# Side-chain swaps in a minibinder against a RadC homolog

A glutamate on a short helix near the C-terminus marked the site examined here, placing a negative charge beside a largely hydrophobic set of strands. It belonged to the target, the DNA repair protein RadC homolog from Enterobacterales. All structures and effects described below came from computation, and none from experiment.

Target sequence: MAHQEREVFIVMYLDNQHCLLGCETLFTGTLSHTEVHPREVVKLALKHNAAAVILAHNHPSGTREISQQDKHITQRIVKALALVEVRVLDHLVVGNEVVSFAEQGLL

Starting minibinder, 84 residues: DATEDFLYELARAIMERLERRHPENREAYRRYYREMLRLIEALDGSEEAPDRLARMAEGLSPEEKRFIMIMQTLWRALVQLRRQ

Co-folded model of the target and the binder:
């Protein structure tokens, strides 16, 4: 399932009807996605005139555990986007299967 | 492309989850996924969803509806990436 050898972190920017406005890749590499910056997420949300976003990334190892770092960056993104009235609908983590932050009560 | 590969990985993982949790809908989900892949290959990211997809979503649980919305977002994203 998680056949990627590299970590990828993306944001899908959505309008009020949840239709896609744009998909932006914030990170690709073997390093931790802690290099994802909330200011870039906000900048691109404003560029797209987004009303909502969906976050997604993978774990190349196949683990489906949501890490503490995953929670921390998600929280920072939620707070930053809230200031500009953009909702984070979910954060999807792909390991051996997909895990949803929303289903886990983490959003 | 690592991003394109990831989006396909996510789409497949979602469909496998839906099939496992909702075996009564398994064949409908497999047909939906095949149609999604066909639309991506045709580079058809139009706003119009196939009628079957729309009717399927109406009869689904809240969980199923949410993941189908995510799938529709993914196929538009894949079309957009392939056009660049």
């Amino acid at each position: 399932m998680a056949h990627q050898e590299r970590e990828v972190f993306i944001v899908m920017y959505l309008d009020n009807q949840h239709c896609l406005l744009g998909c932006e890749t914030l990170f690709t590499g073997t390093l931790s996605h802690t290099e994802v910056h909330p200011r870039e997420v906000v900048k691109l949300a404003l560029k797209h005139n987004a009303a909502a976003v969906i976050l997604a990334h993978n774990h190349p190892s196949g683990t489906r555990e949501i890490s503490q770092q995953d929670k921390h960056i998600t929280q920072r993104i939620v707070k930053a986007l809230a200031l500009v009235e953009v909702r984070v609908l979910d954060h999807l983590v792909v390991g051996n299967e997909v895990v949803s932050f929303a289903e886990q009560g983490l959003l | 492309d690592a991003t394109e590969d990831f989006l396909y990985e996510l789409a497949r993982a979602i469909m496998e989850r839906l099939e496992r949790r909702h075996p009564e809908n398994r064949e409908a989900y497999r047909r939906y996924y095949r149609e999604m892949l066909r639309l991506i290959e045709a580079l058809d990211g139009s706003e119009e969803a196939p009628d079957r997809l729309a009717r399927m979503a109406e009869g689904l649980s809240p969980e199923e509806k949410r993941f189908i919305m995510i799938m529709q977002t993914l196929w538009r994203a894949l079309v957009q990436l392939r056009r660049q």

Binder helix 1 laid Phe6 and Leu10 on the target's strands, while helix 4 contributed Met69, Ile70, Thr73 and Leu74. Binder Arg17 and Arg66 both formed salt bridges with that glutamate, target Glu103. Each variant was made from the best design so far, called the template.

## 1. Asp5Asn, Arg17Phe and Arg76Phe

Predicted binding by the Asp5Asn, Arg17Phe and Arg76Phe variant trailed that of the template. Phe17 still touched target Val98, but could neither hydrogen-bond to its backbone nor pair with target Glu103. Phe76 remained against target Leu20, and Asn5 gave up a marginal contact with target Gln4. The lost polar bonds were a plausible cause, although no swap was isolated. The starting design remained the template.

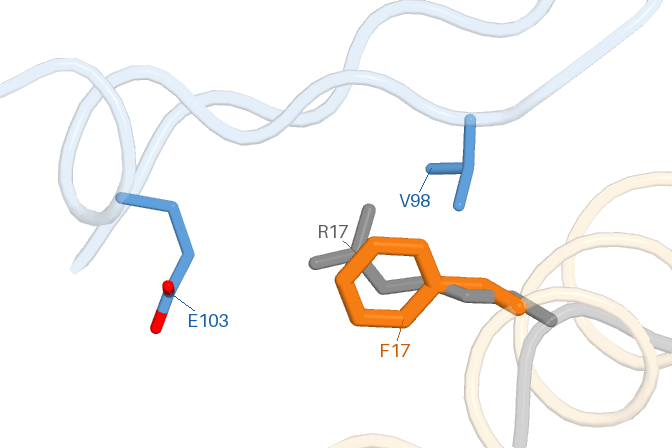
Arg17Phe beside target Val98 and Glu103, with the old side chain gray, the new one orange and target residues blue. Throughout, dashed lines are the polar contacts of just the one model drawn; only those that persist from model to model count as bonds in the text.

## 2. Arg66Lys

The computed effect of Arg66Lys was neutral for binding. Lysine kept the salt bridge to target Asp90 and exchanged the one to Glu103 for a hydrogen bond to target Ser100. These changes may have offset each other, and the swap was not retained.

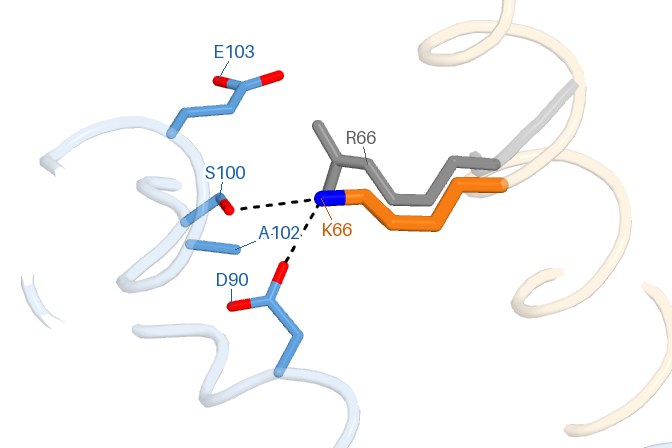
Arg66Lys with target Asp90, Ser100, Ala102 and Glu103.

## 3. Ala2Val, Glu9Asp and Leu74Tyr

Relative to the template, Ala2Val, Glu9Asp and Leu74Tyr made a far poorer predicted binder. Val2 met target Arg6 in place of a backbone hydrogen bond to target Gln4, and the shorter Asp9 no longer reached target Val94. Tyr74 stayed against target Met12, though its larger, more polar side chain may have fitted less well. The cost could not be apportioned, and all were discarded.

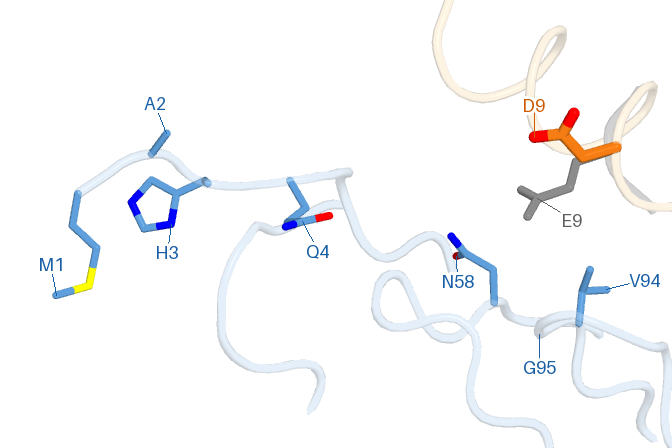
Glu9Asp with the target's N-terminal residues, Asn58, Val94 and Gly95.

## 4. Arg20His

The modelled binding outcome for Arg20His, compared with the template, was essentially no change. Histidine lost the salt bridge to target Glu97 and found no lasting partner. That bridge probably contributed little, as is common for ion pairs that compete with water. The template stood.

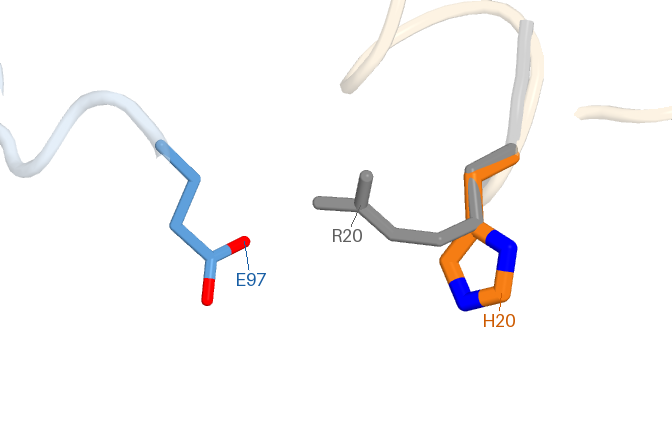
Arg20His near target Glu97.

## 5. Ala2Pro, Arg66His and Arg76Gln

In terms of predicted binding, Ala2Pro, Arg66His and Arg76Gln together improved on the template. Pro2 rested against target Arg6, giving up the backbone hydrogen bond to target Gln4. His66 replaced the salt bridges to target Asp90 and Glu103 with a hydrogen bond and close contact to Asp90. Gln76 stayed on target Leu20 and added a hydrogen bond to its backbone.

Elsewhere, binder Arg21 paired with target Glu103, and binder Phe67 and Met69 reached target Ser100 and His18, respectively. Shorter polar side chains may have seated helix 4 more favorably, but no single swap could be credited. This variant became the template.

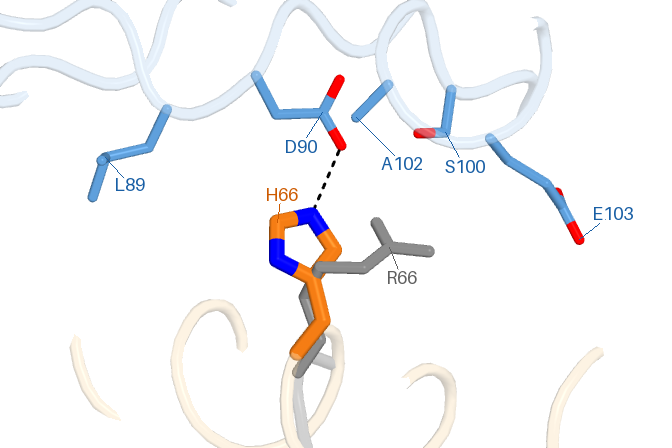
Arg66His with target Leu89, Asp90, Ser100, Ala102 and Glu103.

## 6. Met69Ser

The Met69Ser variant's affinity was estimated to be close to that of the template. Serine lost methionine's contacts with target His18, Ile54 and Leu89, while binder Thr73 shifted from target Leu14 to Met12. The contacts did not explain why this cost so little. Met69 was kept.

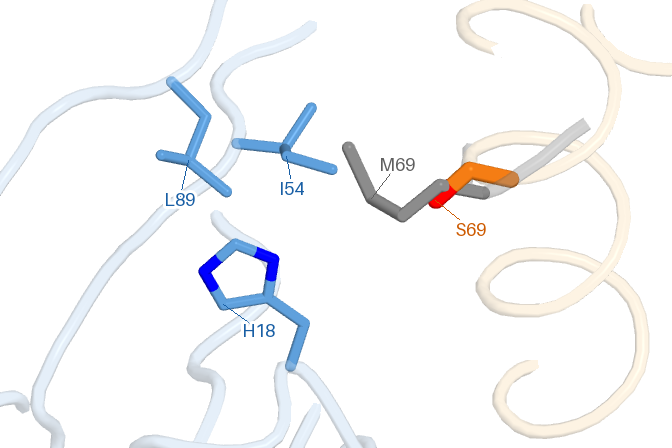
Met69Ser with target His18, Ile54 and Leu89.

## 7. Ile14Leu, Glu63Ile and Phe67Trp

Computed binding by the Ile14Leu, Glu63Ile and Phe67Trp variant fell short of the template's. Leu14 preserved contact with target Val98. Ile63 removed a negative charge near target Glu103 and touched both it and Ala102, while Trp67 moved from target Ser100 to Glu103. The bulky indole may have suited this edge poorly, though the other swaps could also have been responsible. None was adopted.

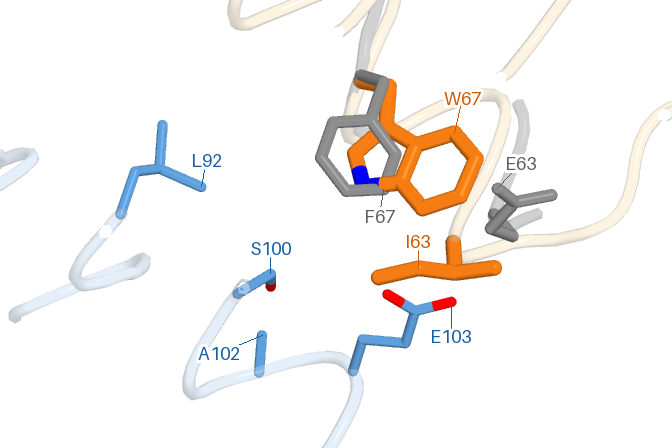
Glu63Ile and Phe67Trp with target Leu92, Ser100, Ala102 and Glu103.

## 8. Arg21Lys

For Arg21Lys, the predicted effect on binding was neutral. Lysine maintained the salt bridge to target Glu103, suggesting that either positive side chain could serve here. The template kept its arginine.

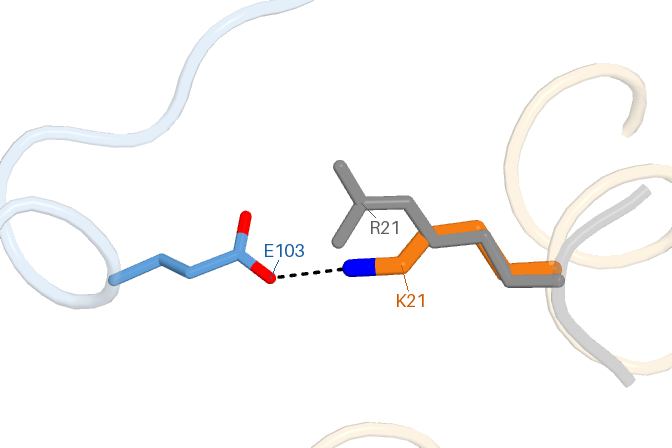
Arg21Lys beside target Glu103.

## 9. Glu63Tyr, Leu74Tyr and Ala77Phe

Glu63Tyr, Leu74Tyr and Ala77Phe yielded a much poorer modelled binder than the template. Tyr63 lay against target Glu103, and Phe77 added target Leu20 to alanine's contact with Cys23. However, Tyr74 lost target Met12, and binder Gln76 no longer nestled against target Leu20. The added rings may have crowded helix 4. Leu74Tyr had again accompanied a large loss, though never alone, and the variant was set aside.

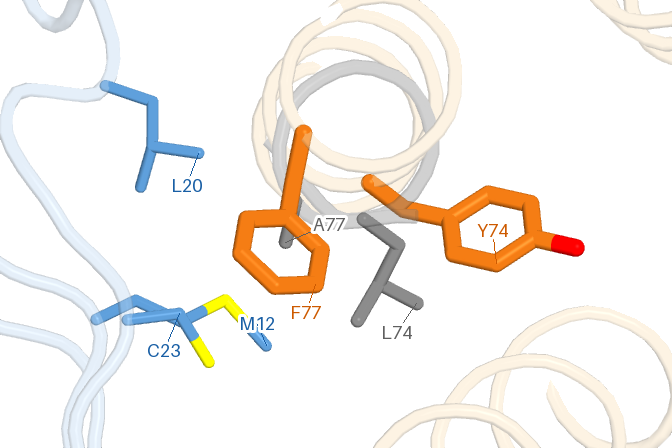
Ala77Phe and Leu74Tyr with target Met12, Leu20 and Cys23.

## 10. Leu10Val, Met69His and Ile70Leu

Against the template, the predicted binding outcome for Leu10Val, Met69His and Ile70Leu was a large loss. Val10 kept target Val94 but fell short of Leu92, His69 retained only target His18, and Leu70 touched target Ile54 as well as Leu92. Because serine had been tolerated at binder position 69, losing methionine's contacts seemed an insufficient explanation. Disturbed packing around target Leu92, or a poorly accommodated histidine, was more likely. The template was unchanged.

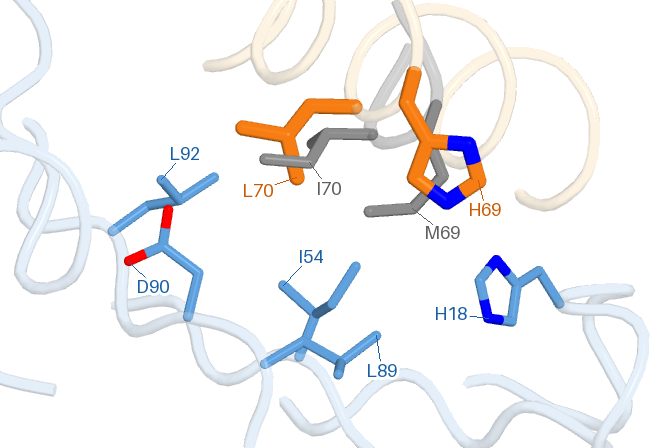
Met69His and Ile70Leu with target His18, Ile54, Leu89, Asp90 and Leu92.

## 11. Glu63Leu

In terms of computed binding, Glu63Leu was neither a gain nor a loss relative to the template. Leucine rested against target Glu103, where glutamate had brought like charges together. The repulsion was therefore probably mild, and the swap was not carried forward.

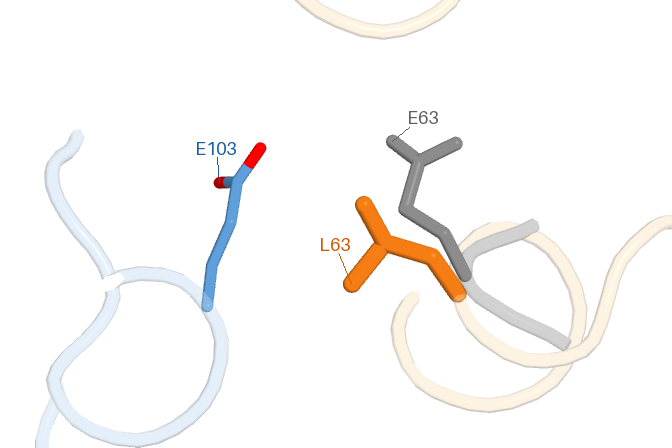
Glu63Leu beside target Glu103.

## 12. Pro50Arg

The Pro50Arg variant's affinity was estimated to be higher than that of the template. Proline, in binder helix 3, had made no persistent contact, whereas the long arginine reached Cys19 in a target loop. No salt bridge appeared, so the benefit may have come from added contact surface or from releasing proline's constraint on the backbone. This variant became the template.

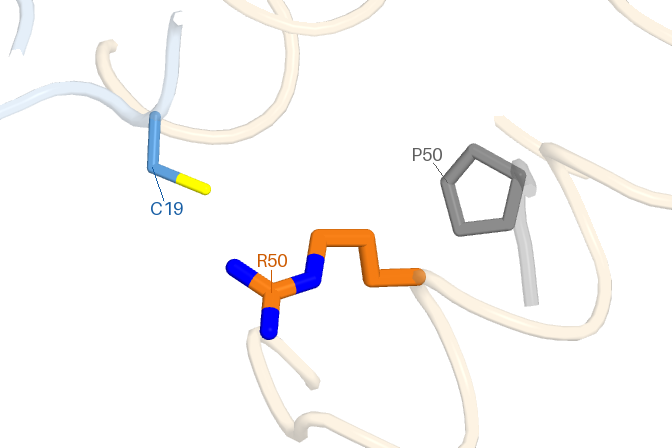
Pro50Arg near target Cys19, with the old binder laid onto the new pose.

## 13. Thr3His, Leu7Met and Ala77Thr

Modelled binding by the Thr3His, Leu7Met and Ala77Thr variant lagged behind that of the template. His3 touched target Thr25 but lost the hydrogen bond to it, Met7 engaged target Ile10 more fully, and Thr77 stayed on target Cys23. Binder Phe6 also lost target Val8. The missing hydrogen bond or the added bulk could have been responsible, and the swaps were dropped.

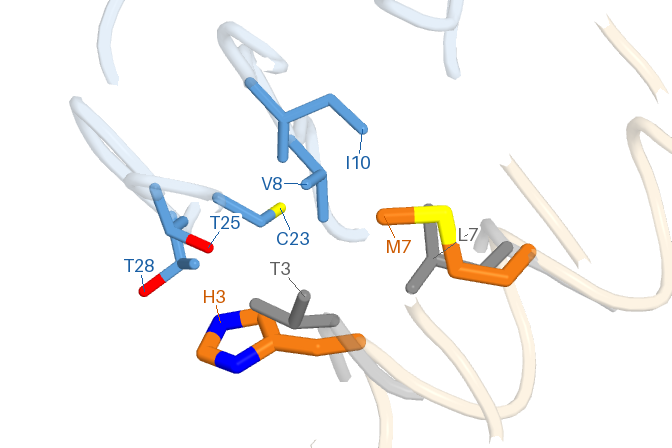
Thr3His and Leu7Met with target Val8, Ile10, Cys23, Thr25 and Thr28.

## 14. Phe67His, Leu74Lys and Gln80Phe

The expected effect of Phe67His, Leu74Lys and Gln80Phe was strongly unfavorable for binding. His67 left target Ser100 and only grazed Glu103, Lys74 lost target Met12, and Phe80 found no stable partner. Placing a charge against a hydrophobic strand was a likely cost, consistent with the large losses whenever binder Leu74 was replaced, although other swaps always accompanied it. The template was retained.

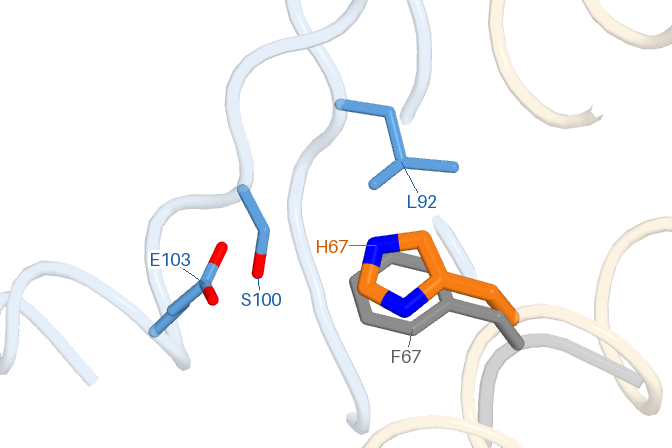
Phe67His with target Leu92, Ser100 and Glu103.

## 15. Phe6Leu

Relative to the template, Phe6Leu made a roughly equivalent predicted binder. Leucine kept target Val8, Ile10, His57 and Asn58 but lost Ala56 and Val94. Binder Leu7 and Ile14 gained contacts with target Ile10 and Val98, respectively, while binder Arg50 left target Cys19. Such repacking may have compensated for the smaller side chain. Phe6 stayed.

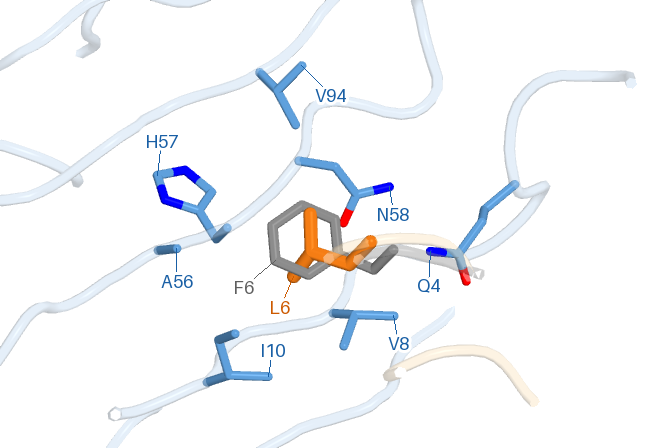
Phe6Leu with target Val8, Ile10, Ala56, His57, Asn58 and Val94.

## 16. Phe67Tyr

The computed binding outcome for Phe67Tyr was on a par with the template. Tyrosine preserved the contact with target Ser100 and also reached Glu103, forming a hydrogen bond. That bond may only have repaid the cost of taking the hydroxyl out of water. The swap was not kept.

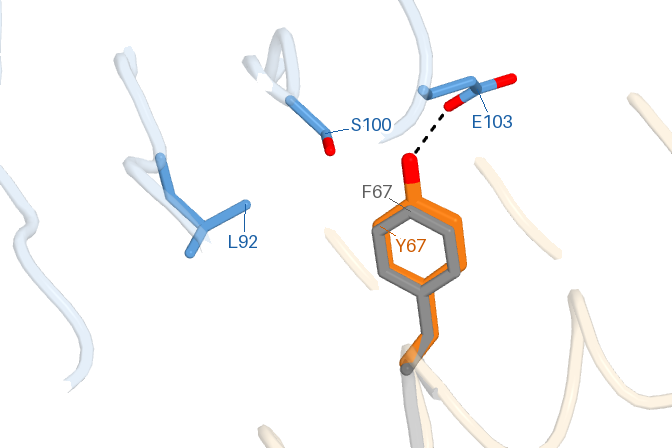
Phe67Tyr with target Leu92, Ser100 and Glu103.

## 17. Gln80Glu

In terms of predicted binding, Gln80Glu neither advanced nor set back the template. Glutamine had only brushed target Leu20 and Gly22, and glutamate made no lasting contact, suggesting a peripheral position. The template stayed as it was.

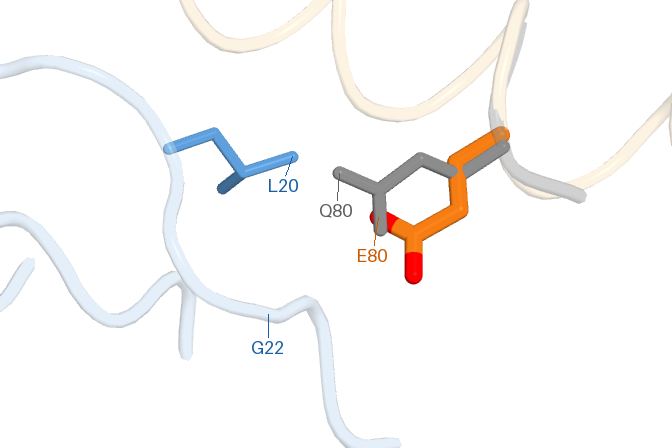
Gln80Glu near target Leu20 and Gly22.

## The final design and the target's preferences

The best design was variant 12, which carried Ala2Pro, Arg66His and Arg76Gln together with Pro50Arg. It was predicted to bind better than the starting design, and its interface was modelled with confidence.

Final sequence: DPTEDFLYELARAIMERLERRHPENREAYRRYYREMLRLIEALDGSEEARDRLARMAEGLSPEEKHFIMIMQTLWQALVQLRRQ

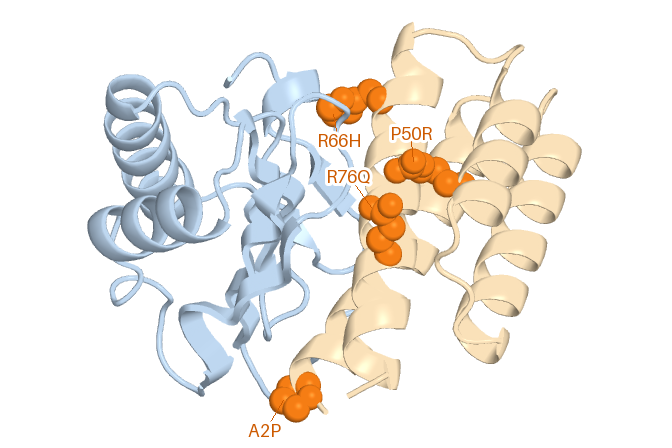
The whole final complex, with the target pale blue, the binder pale orange and side chains that differ from the start as orange spheres.

The predictions favored a hydrophobic center of well-matched size: binder Leu10 and Ile70 against target Leu92, binder Leu74 against target Met12, and phenylalanine or leucine at binder position 6 over target Val8 and Ile10. Around it, the best design kept Thr3 hydrogen-bonded to target Thr25 and Arg17 paired with target Glu103. Predicted gains came from Arg50 reaching target Cys19 and, as a set with Pro2, from His66 and Gln76 hydrogen-bonding to target Asp90 and the target Leu20 backbone.

Binder positions 20, 21, 63, 67, 69 and 80 each tolerated a single swap without benefit, so neither an extra hydrogen bond nor a removed repulsion guaranteed improvement. The evidence on what to avoid came only from combined swaps. Within that limit, the predictions most strongly disfavored variants with tyrosine or lysine at binder position 74, or with positions 10, 69 and 70 reshaped together. They also disfavored those that enlarged Ala77, placed tryptophan at position 67, or gave up the polar bonds of Thr3 or Arg17.